# Side-chain substitutions in a minibinder against a halobacterial N-acetyltransferase

The surface covered by the binder on probable N-acetyltransferase 14, from Halobacteria, centered on a stretch of loop and short helix that mixes aromatic, aliphatic and charged side chains. Beside it lay a C-terminal segment rich in arginine and aspartate. The binder was an 89-residue minibinder that met this surface with its first two helices. All structures were computed, and every statement about binding is a prediction drawn from a modeled interface rather than a measurement.

Target sequence: MEAELLGWPADGPTLRLDYERFAYAGKFVMSSTGKAVAREDGELVGAVAFNADRTDETVCWLRYVTVRQDRKGEGIGPRLCRFVRDRALERGYEELRIAVNNPYAYEALHRAGFGFTGETTGIAELVLTFPSEDAVDERYREGLERFRDRELTDAERSFVSECLERGQPAESDDRARRTDRTGVADRAARDDRTGG

Starting binder sequence: SISERMKELQKLFMEISEKMNELEKLAKKKGLDAEFDEAFDSYDAVDDAMYAAFRKDEDGDLTEEDFETIKKLLEELLAAIEEMIEKLR

This is the structural model for those sequences.
């Protein structure tokens, strides 16, 4: 996987993704976000759109993360999020944030070094941050319990139970689990407009 | 097939997305950020519905009713966005 930063907010590039292969492809057309992509053998396999918080310019939100449909579960999303995280910090952002609405993204972003803040945004999205507080396994479990209180599929419920049994994952570049569903585009950070 | 019809919805949503980008630029130029945010909230809701539909299609669970519901949302959203663009030109 080769990661590439295509541009920064607030006059970012438009990125026209193949809708047959990438969920949320339209969101990447918006020039108000910066973009980063992941490639393998010259083919796009993932993308991230990001920009500053509306009231705190030192906070960078990872707004949308998408992975090519046939490459989901390979850890592409978390690795691309780490790439953008490191570059945003180098650029002068002090904090990266992402909002997640499913337990797969929650677990995978913890493996990418993000940690649950205890906060929610929008209707029910859990806010993760980098850098995060040390020794946050209790916080990690709190977020898993919030997912357990929702209407989950049987697969999601089983996954949450497995995560609770394992505890907070260590940050890793390597795929530790092939059943990981990370990299599916989700509504991460969409609702920060309502909270600030 | 339903999957082939989903390609048509994706094309329609791409057209809507291009119009949203155009609308964002026009609204910023005119200082109408709040009006754009309302339109974007509508666009976001339809995008969520598209994502959910895509997931159901992958699993073979997308119904004819699901498809027609999404198509109607897309058509209504496009008309609203085009009207706003015309007002701001």
């Amino acid at each position: 996987m080769e990661a590439e930063l295509l541009g920064w907010p607030a006059d970012g590039p438009t990125l026209r993704l193949d809708y047959e292969r990438f969920a949320y492809a339209g969101k990447f057309v918006m020039s108000s976000t910066g973009k980063a992509v992941a490639r393998e053998d010259g083919e796009l396999v993932g993308a991230v759109a990001f920009n500053a918080d509306r009231t705190d310019e030192t906070v960078c939100w990872l707004r949308y993360v998408t992975v090519r449909q046939d490459r989901k579960g390979e850890g592409i999303g978390p690795r691309l999020c780490r790439f953008v995280r490191d570059r945003a910090l180098e650029r002068g952002y002090e904090e990266l944030r992402i909002a997640v609405n499913n337990p797969y993204a929650y677990e995978a972003l913890h493996r990418a070094g993000f940690g649950f803040t205890g906060e929610t945004t929008g209707i029910a999205e859990l806010v993760l941050t980098f850098p995060s507080e040390d020794a946050v396994d209790e916080r990690y479990r709190e977020g898993l319990e919030r997912f357990r209180d929702r209407e989950l599929t049987d697969a999601e419920r089983s996954f949450v139970s497995e995560c609770l049994e394992r505890g907070q994952p260590a940050e890793s570049d390597d795929r530790a689990r092939r059943t990981d569903r990370t990299g599916v585009a989700d509504r991460a950070a969409r609702d920060d407009r309502t909270g600030g | 097939s339903i999957s082939e019809r989903m390609k048509e919805l994706q094309k329609l949503f791409m057209e809507i997305s291009e119009k949203m980008n155009e609308l964002e630029k026009l609204a910023k130029k005119k200082g109408l950020d709040a009006e754009f945010d309302e339109a974007f909230d509508s666009y976001d809701a339809v995008d969520d519905a598209m994502y959910a539909a895509f997931r159901k299609d992958e699993d073979g669970d997308l119904t004819e009713e699901d498809f027609e519901t999404i198509k109607k949302l897309l058509e209504e959203l496009l008309a609203a966005i085009e009207e706003m663009i015309e007002k701001l030109r």

At each step, a script made one or more substitutions in the best design so far.

## Helix 2 and the basic patch

The first step combined S17Y+D44A+D47L. Binder Ser17 had rested against target Gly26 and Val29, while binder Asp44 and Asp47 formed salt bridges with target Lys27. The variant was strongly disfavored by the calculation and was dropped. It could not be placed reliably on the target. Crowding at position 17 and the loss of polar partners for the lysine were both plausible causes.

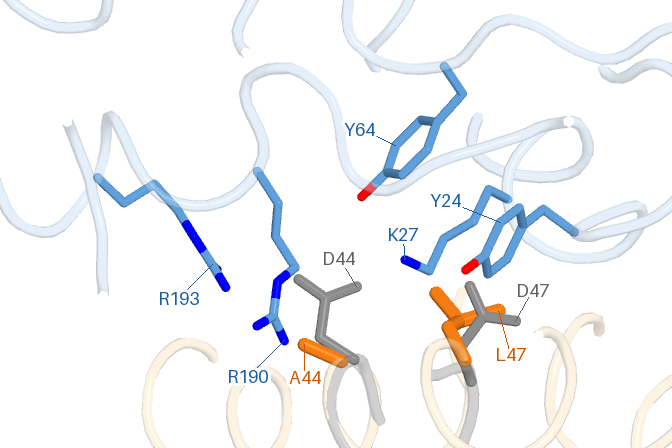
D47L and D44A laid onto the earlier pose near target Lys27 and Arg190, with old side chains in gray, new ones in orange and target residues in blue. Here and below, any dashes link polar atoms that lie close in one sampled model; a bond that most other predictions lack is treated as absent in the text.

Next came M14G+D44Y+R55I. Binder Met14 had touched target Tyr19, Asp44 had met target Lys27 and Arg190, and Arg55 had no steady partner. Predicted binding was essentially unchanged, so the starting design stayed. In a shifted pose, the new tyrosine lay along target Arg190, Asp191 and Asp192, while the glycine and isoleucine only grazed the surface. Gains and losses may have canceled.

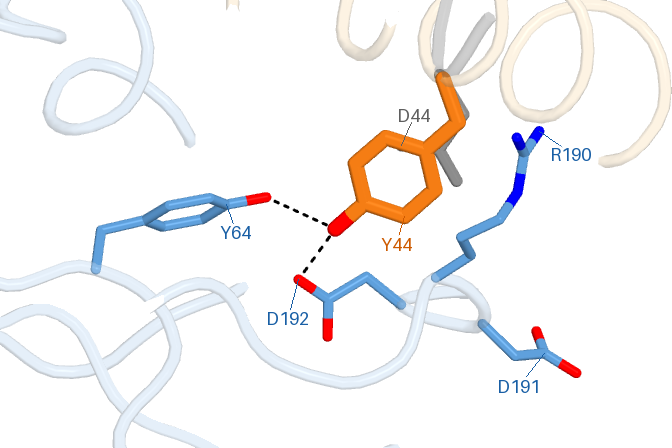
D44Y near target Arg190, Asp191 and Asp192, with the old binder laid onto the new pose.

D44N then altered the same partner of target Lys27 on its own. This variant came out ahead in the prediction and was carried forward. Binder Asn44 hydrogen-bonded to target Lys27 and the backbone of Asp191 while staying against Arg190. A neutral amide probably suited this spot because it could engage the lysine without bringing negative charge close to the target's aspartate.

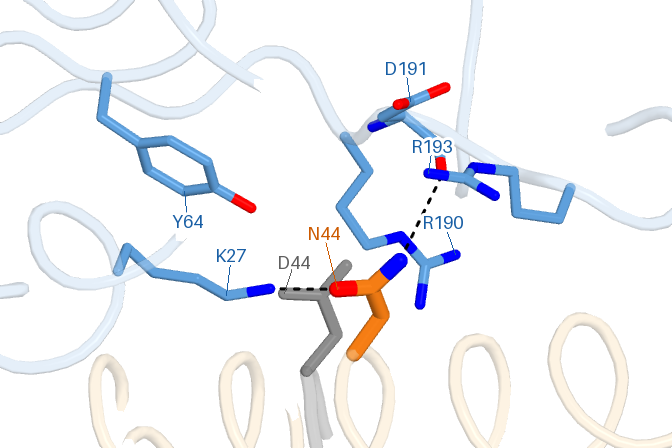
D44N among target Lys27, Arg190 and Asp191.

## The loop around target Tyr19 and Ala23

F54I replaced a helix 2 phenylalanine that had leaned on target Ala23 and Gln69. The calculation showed no clear preference, and the substitution was not kept. The isoleucine made no lasting contact, but the pose shifted and binder Glu24 reached target Met30 and Ser32, perhaps in compensation.

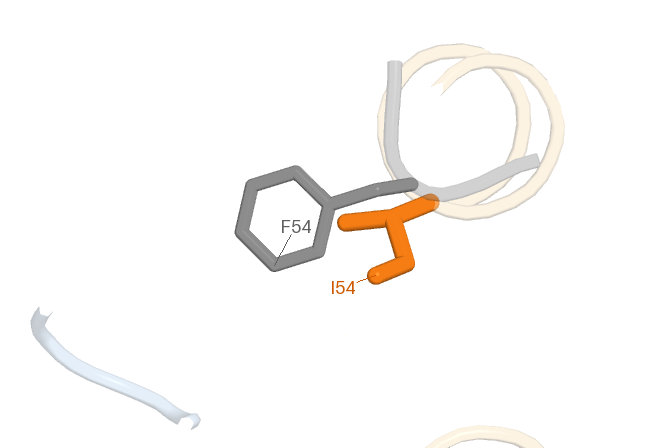
F54I with the old binder laid onto the new pose and no target residue close enough to be drawn.

In the binder's N-terminal loop, I2F changed a residue that had touched target Glu20. Predicted binding was greatly improved, and this became the best design so far. The phenylalanine spread across target Glu20, Arg21, Phe22, Ala23 and Gln69, and binder Gln10 gained a hydrogen bond to the backbone of target Tyr24. The broad ring apparently covered a surface that the shorter, branched isoleucine could not span.

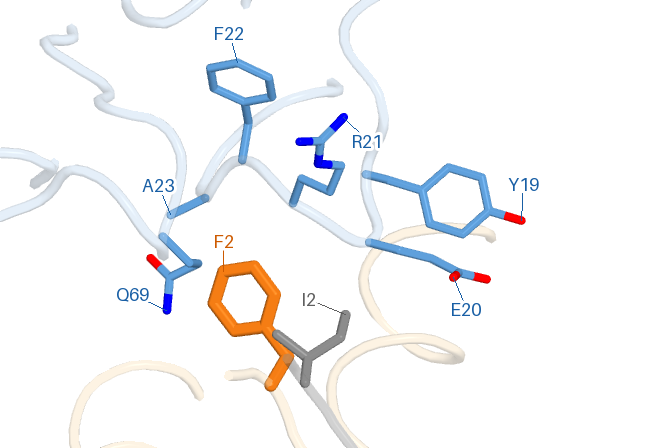
I2F beside target Glu20, Arg21, Phe22, Ala23 and Gln69.

Q10N shortened a helix 1 side chain that had hydrogen-bonded to the backbone of target Tyr19, Phe22 and Tyr24. The variant came out level in the prediction, and glutamine remained. Asparagine bonded to the backbone of target Tyr19, Phe22 and Ala25, suggesting that this loop could accept an amide of either length.

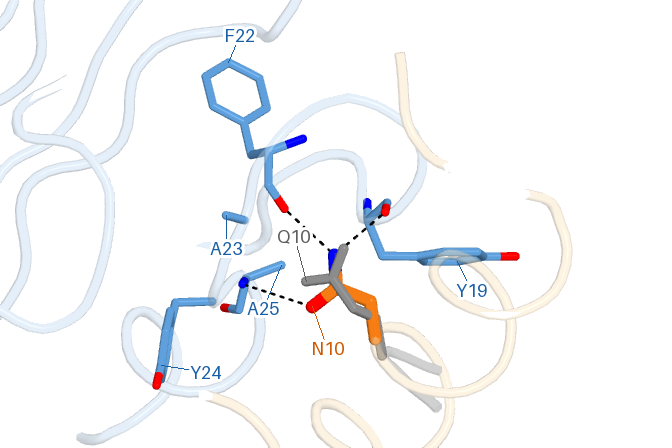
Q10N beside target Tyr19, Phe22, Tyr24 and Ala25.

## The binder's N-terminus and the target's C-terminal segment

The following step was S1G+D41N+Y51M. Binder Ser1 had only brushed target Gln69, and Asp41 had no regular contact. Binder Tyr51 had lain against target Tyr24, Ile123 and Arg187 and hydrogen-bonded to Asn101. Expected to be a weaker binder, the variant was discarded. Methionine kept target Tyr24 and Arg187 but lost Ile123 and Asn101, and binder Asp47 lost its salt bridge to target Arg187. Position 51 was the likeliest cause, although it was not isolated here.

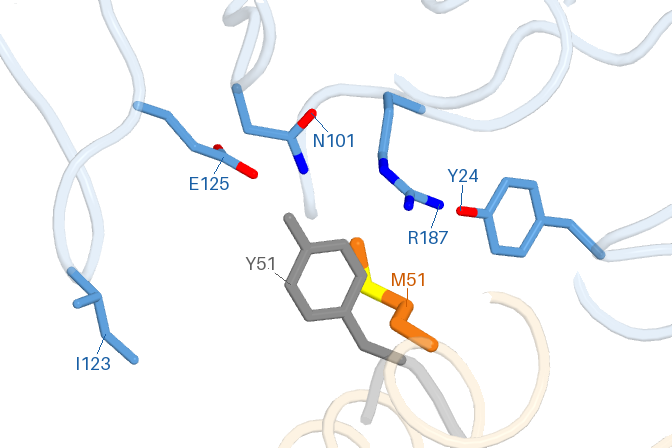
Y51M among target Tyr24, Asn101, Ile123 and Arg187.

D47S removed a carboxylate that had paired with target Lys27 and Arg187, hydrogen-bonded to Tyr64 and touched Arg190. Predicted binding stayed about the same, and aspartate was retained. Serine still hydrogen-bonded to target Lys27, so a polar partner for the lysine may have mattered more than a charge.

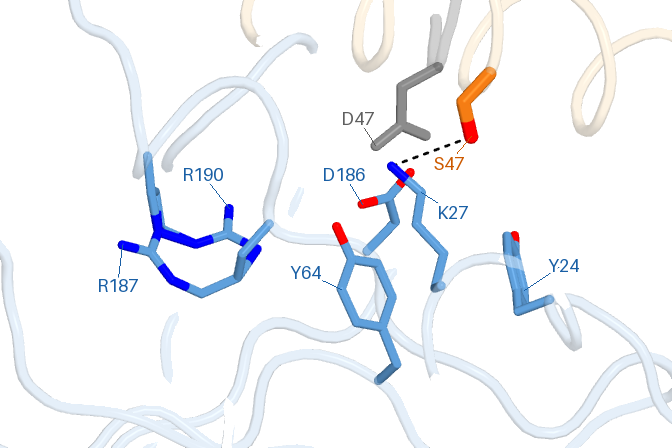
D47S near target Lys27, Tyr64, Arg187 and Arg190.

F2R+F40M+N44L involved both regions. Binder Phe2 had covered the target's Glu20 loop, Phe40 had lain along target Asp191 to Arg193, and Asn44 had met target Arg190. The combination fell far behind in the prediction and was set aside. The new arginine bonded to the backbone of target Tyr19 and Glu20 but lost the ring's packing. The methionine made only glancing contacts, and the leucine touched target Arg190 without a hydrogen bond. Given the effect of I2F, losing that ring probably contributed, but its share could not be separated.

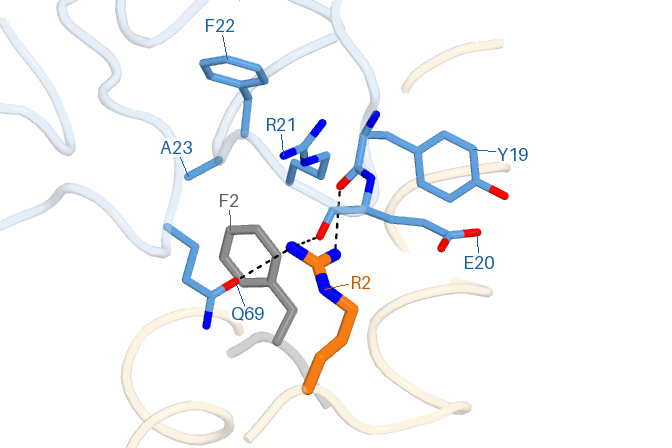
F2R beside target Tyr19, Glu20, Phe22 and Gln69.

## The surface from target Tyr19 to Ser32

S1A+N21H+Y43W followed. Binder Ser1 had been at the fringe near target Gln69, Asn21 had touched target Met30 and hydrogen-bonded to Ser31, and Tyr43 had rested on target Lys27. The calculation favored this variant, and all three substitutions were carried forward. The alanine had no steady contact, the histidine settled against target Val29, and the tryptophan covered target Gly26, Lys27 and Met30. Fuller packing around the target's short helix was a possible explanation, though this step could credit no single substitution.

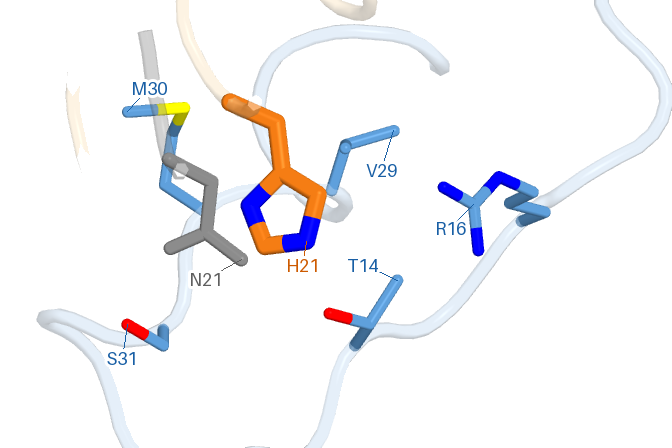
N21H near target Val29, Met30 and Ser31.

The next combination was F13Y+E24L+E58D. Binder Phe13 had sat against target Tyr24, Gly26 and Lys27, Glu24 had hydrogen-bonded to target Ser31 and Ser32, and Glu58 had paired with target Lys72. Predicted binding was sharply reduced, and the variant was rejected. No dependable pose emerged to show why. An added hydroxyl in a tight space, lost hydrogen bonds or a shortened acidic side chain could each have contributed.

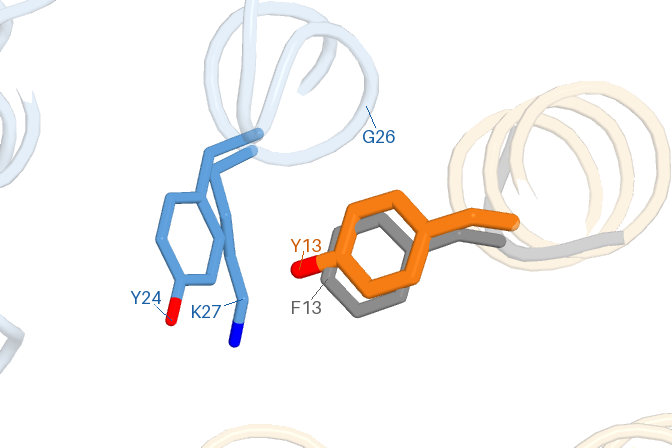
F13Y laid onto the earlier pose beside target Tyr24, Gly26 and Lys27.

Q10N was then tried in this newer background, where the glutamine bonded to the backbone of target Tyr19 and Tyr24. The prediction hardly moved, and glutamine stayed. Asparagine kept the packing and hydrogen bonding with target Tyr19, which suggested that the bond to Tyr24 was dispensable.

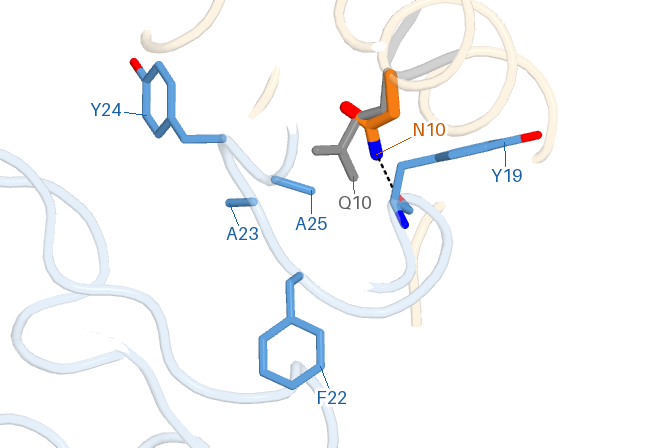
Q10N next to target Tyr19 and Tyr24.

W43Y restored the original residue where tryptophan had covered target Gly26, Lys27 and Met30. It was neither favored nor disfavored by the calculation, so tryptophan remained. Tyrosine touched only target Lys27. The extra coverage thus seemed to add little, pointing to S1A or N21H in the earlier gain, and more plausibly to the histidine, which contacted the target.

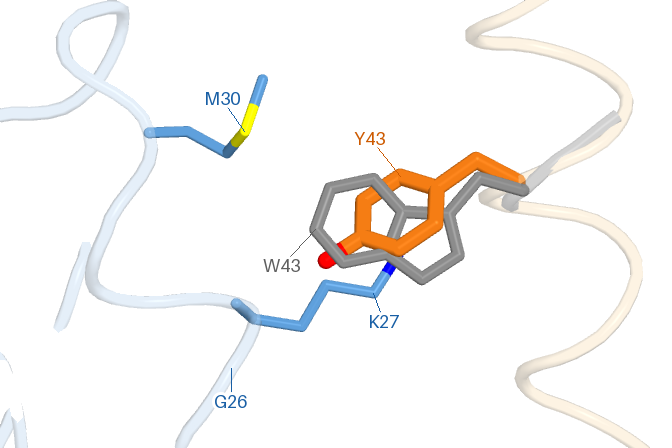
W43Y beside target Gly26, Lys27 and Met30.

## The rim of the interface

Y51E replaced a ring that now lay against target Asn101 and Arg187, with a backbone hydrogen bond to target Tyr24. The variant was expected to bind about equally well and was not adopted. Glutamate kept the backbone bond and made side-chain hydrogen bonds to target Tyr24 and Asn101. Like tyrosine, and unlike the earlier methionine, it reached Asn101, which may explain why it was tolerated.

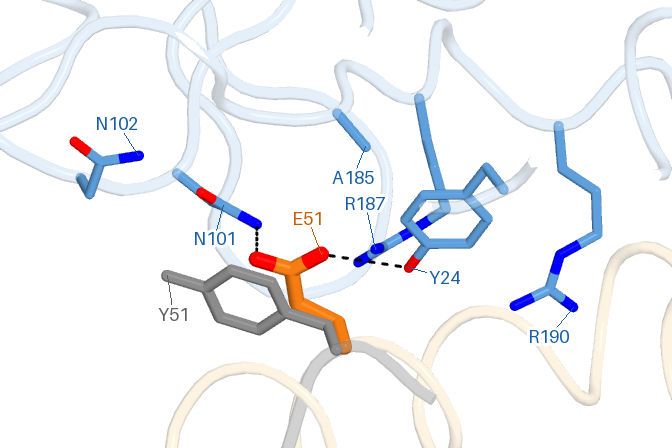
Y51E among target Tyr24, Asn101 and Arg187.

Farther along helix 2, D59L changed a residue that had scarcely reached target Thr153. Predicted binding was unchanged, and aspartate stayed. Leucine made fuller contact with the threonine, but this patch was probably too peripheral to matter.

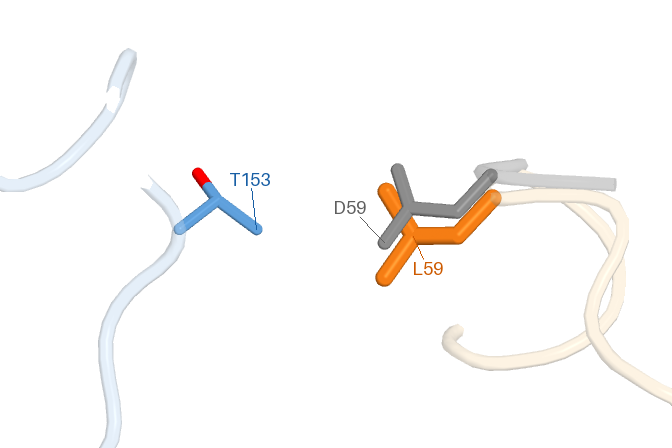
D59L beside target Thr153.

D48L exchanged an aspartate that had touched target Ile123 and formed a salt bridge with Arg190. The two designs were about even in the prediction, and the earlier one was kept. Leucine lay against both target residues, so nonpolar contact may have made up for the lost charge pair.

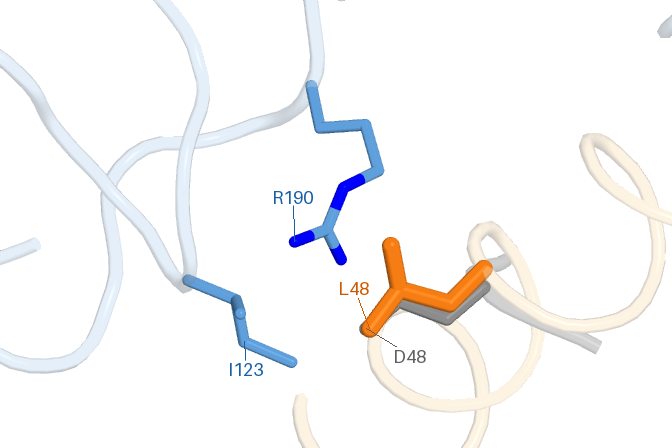
D48L near target Ile123 and Arg190.

F2W enlarged the ring spanning target Glu20 to Ala23 and Gln69. The calculation found little difference, and phenylalanine was retained. Tryptophan covered the same residues, suggesting that the smaller ring already occupied the useful surface.

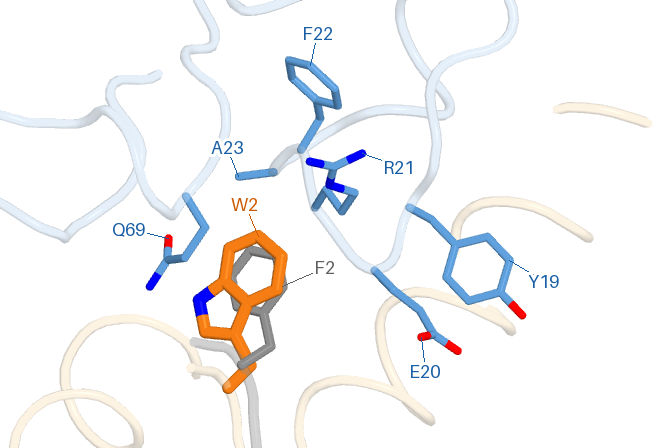
F2W beside target Glu20, Arg21, Phe22, Ala23 and Gln69.

## The interface as a whole

The best design overall carried S1A+I2F+N21H+Y43W+D44N. Its interface was modeled with confidence, and it was expected to be a much stronger binder than the starting design.

Final binder sequence: AFSERMKELQKLFMEISEKMHELEKLAKKKGLDAEFDEAFDSWNAVDDAMYAAFRKDEDGDLTEEDFETIKKLLEELLAAIEEMIEKLR

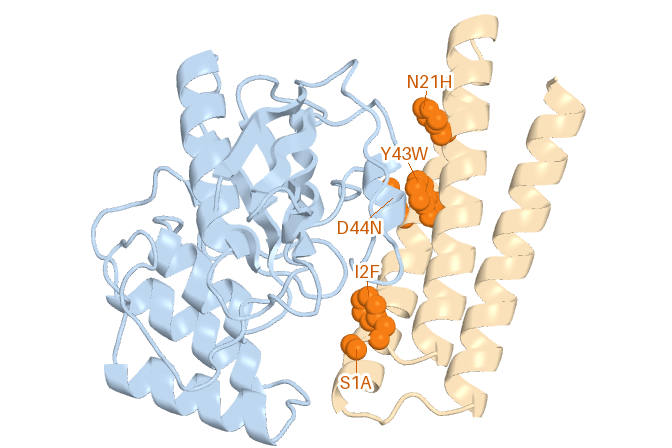
The final complex, with the target in pale blue, the binder in pale orange and side chains that differ from the start as orange spheres.

The predictions most clearly favored an aromatic ring at binder position 2, lying across the target's Glu20 to Ala23 loop, and a neutral amide at position 44, beside target Lys27. They accepted either amide at binder position 10, aspartate or serine at 47, tyrosine or tryptophan at 43, and tyrosine or glutamate reaching target Asn101 at 51. In the favored design, binder Phe13, Ser17, His21 and Glu24 lined the target from Tyr24 to Ser32, although none was tested alone. Leucine at binder position 48 or 59 brought no predicted benefit.

The evidence on what to avoid came only from combined substitutions. The calculation disfavored sets that removed the ring at binder position 2, made 44 and 47 nonpolar while enlarging 17, placed methionine at 51, or altered Phe13, Glu24 and Glu58 together.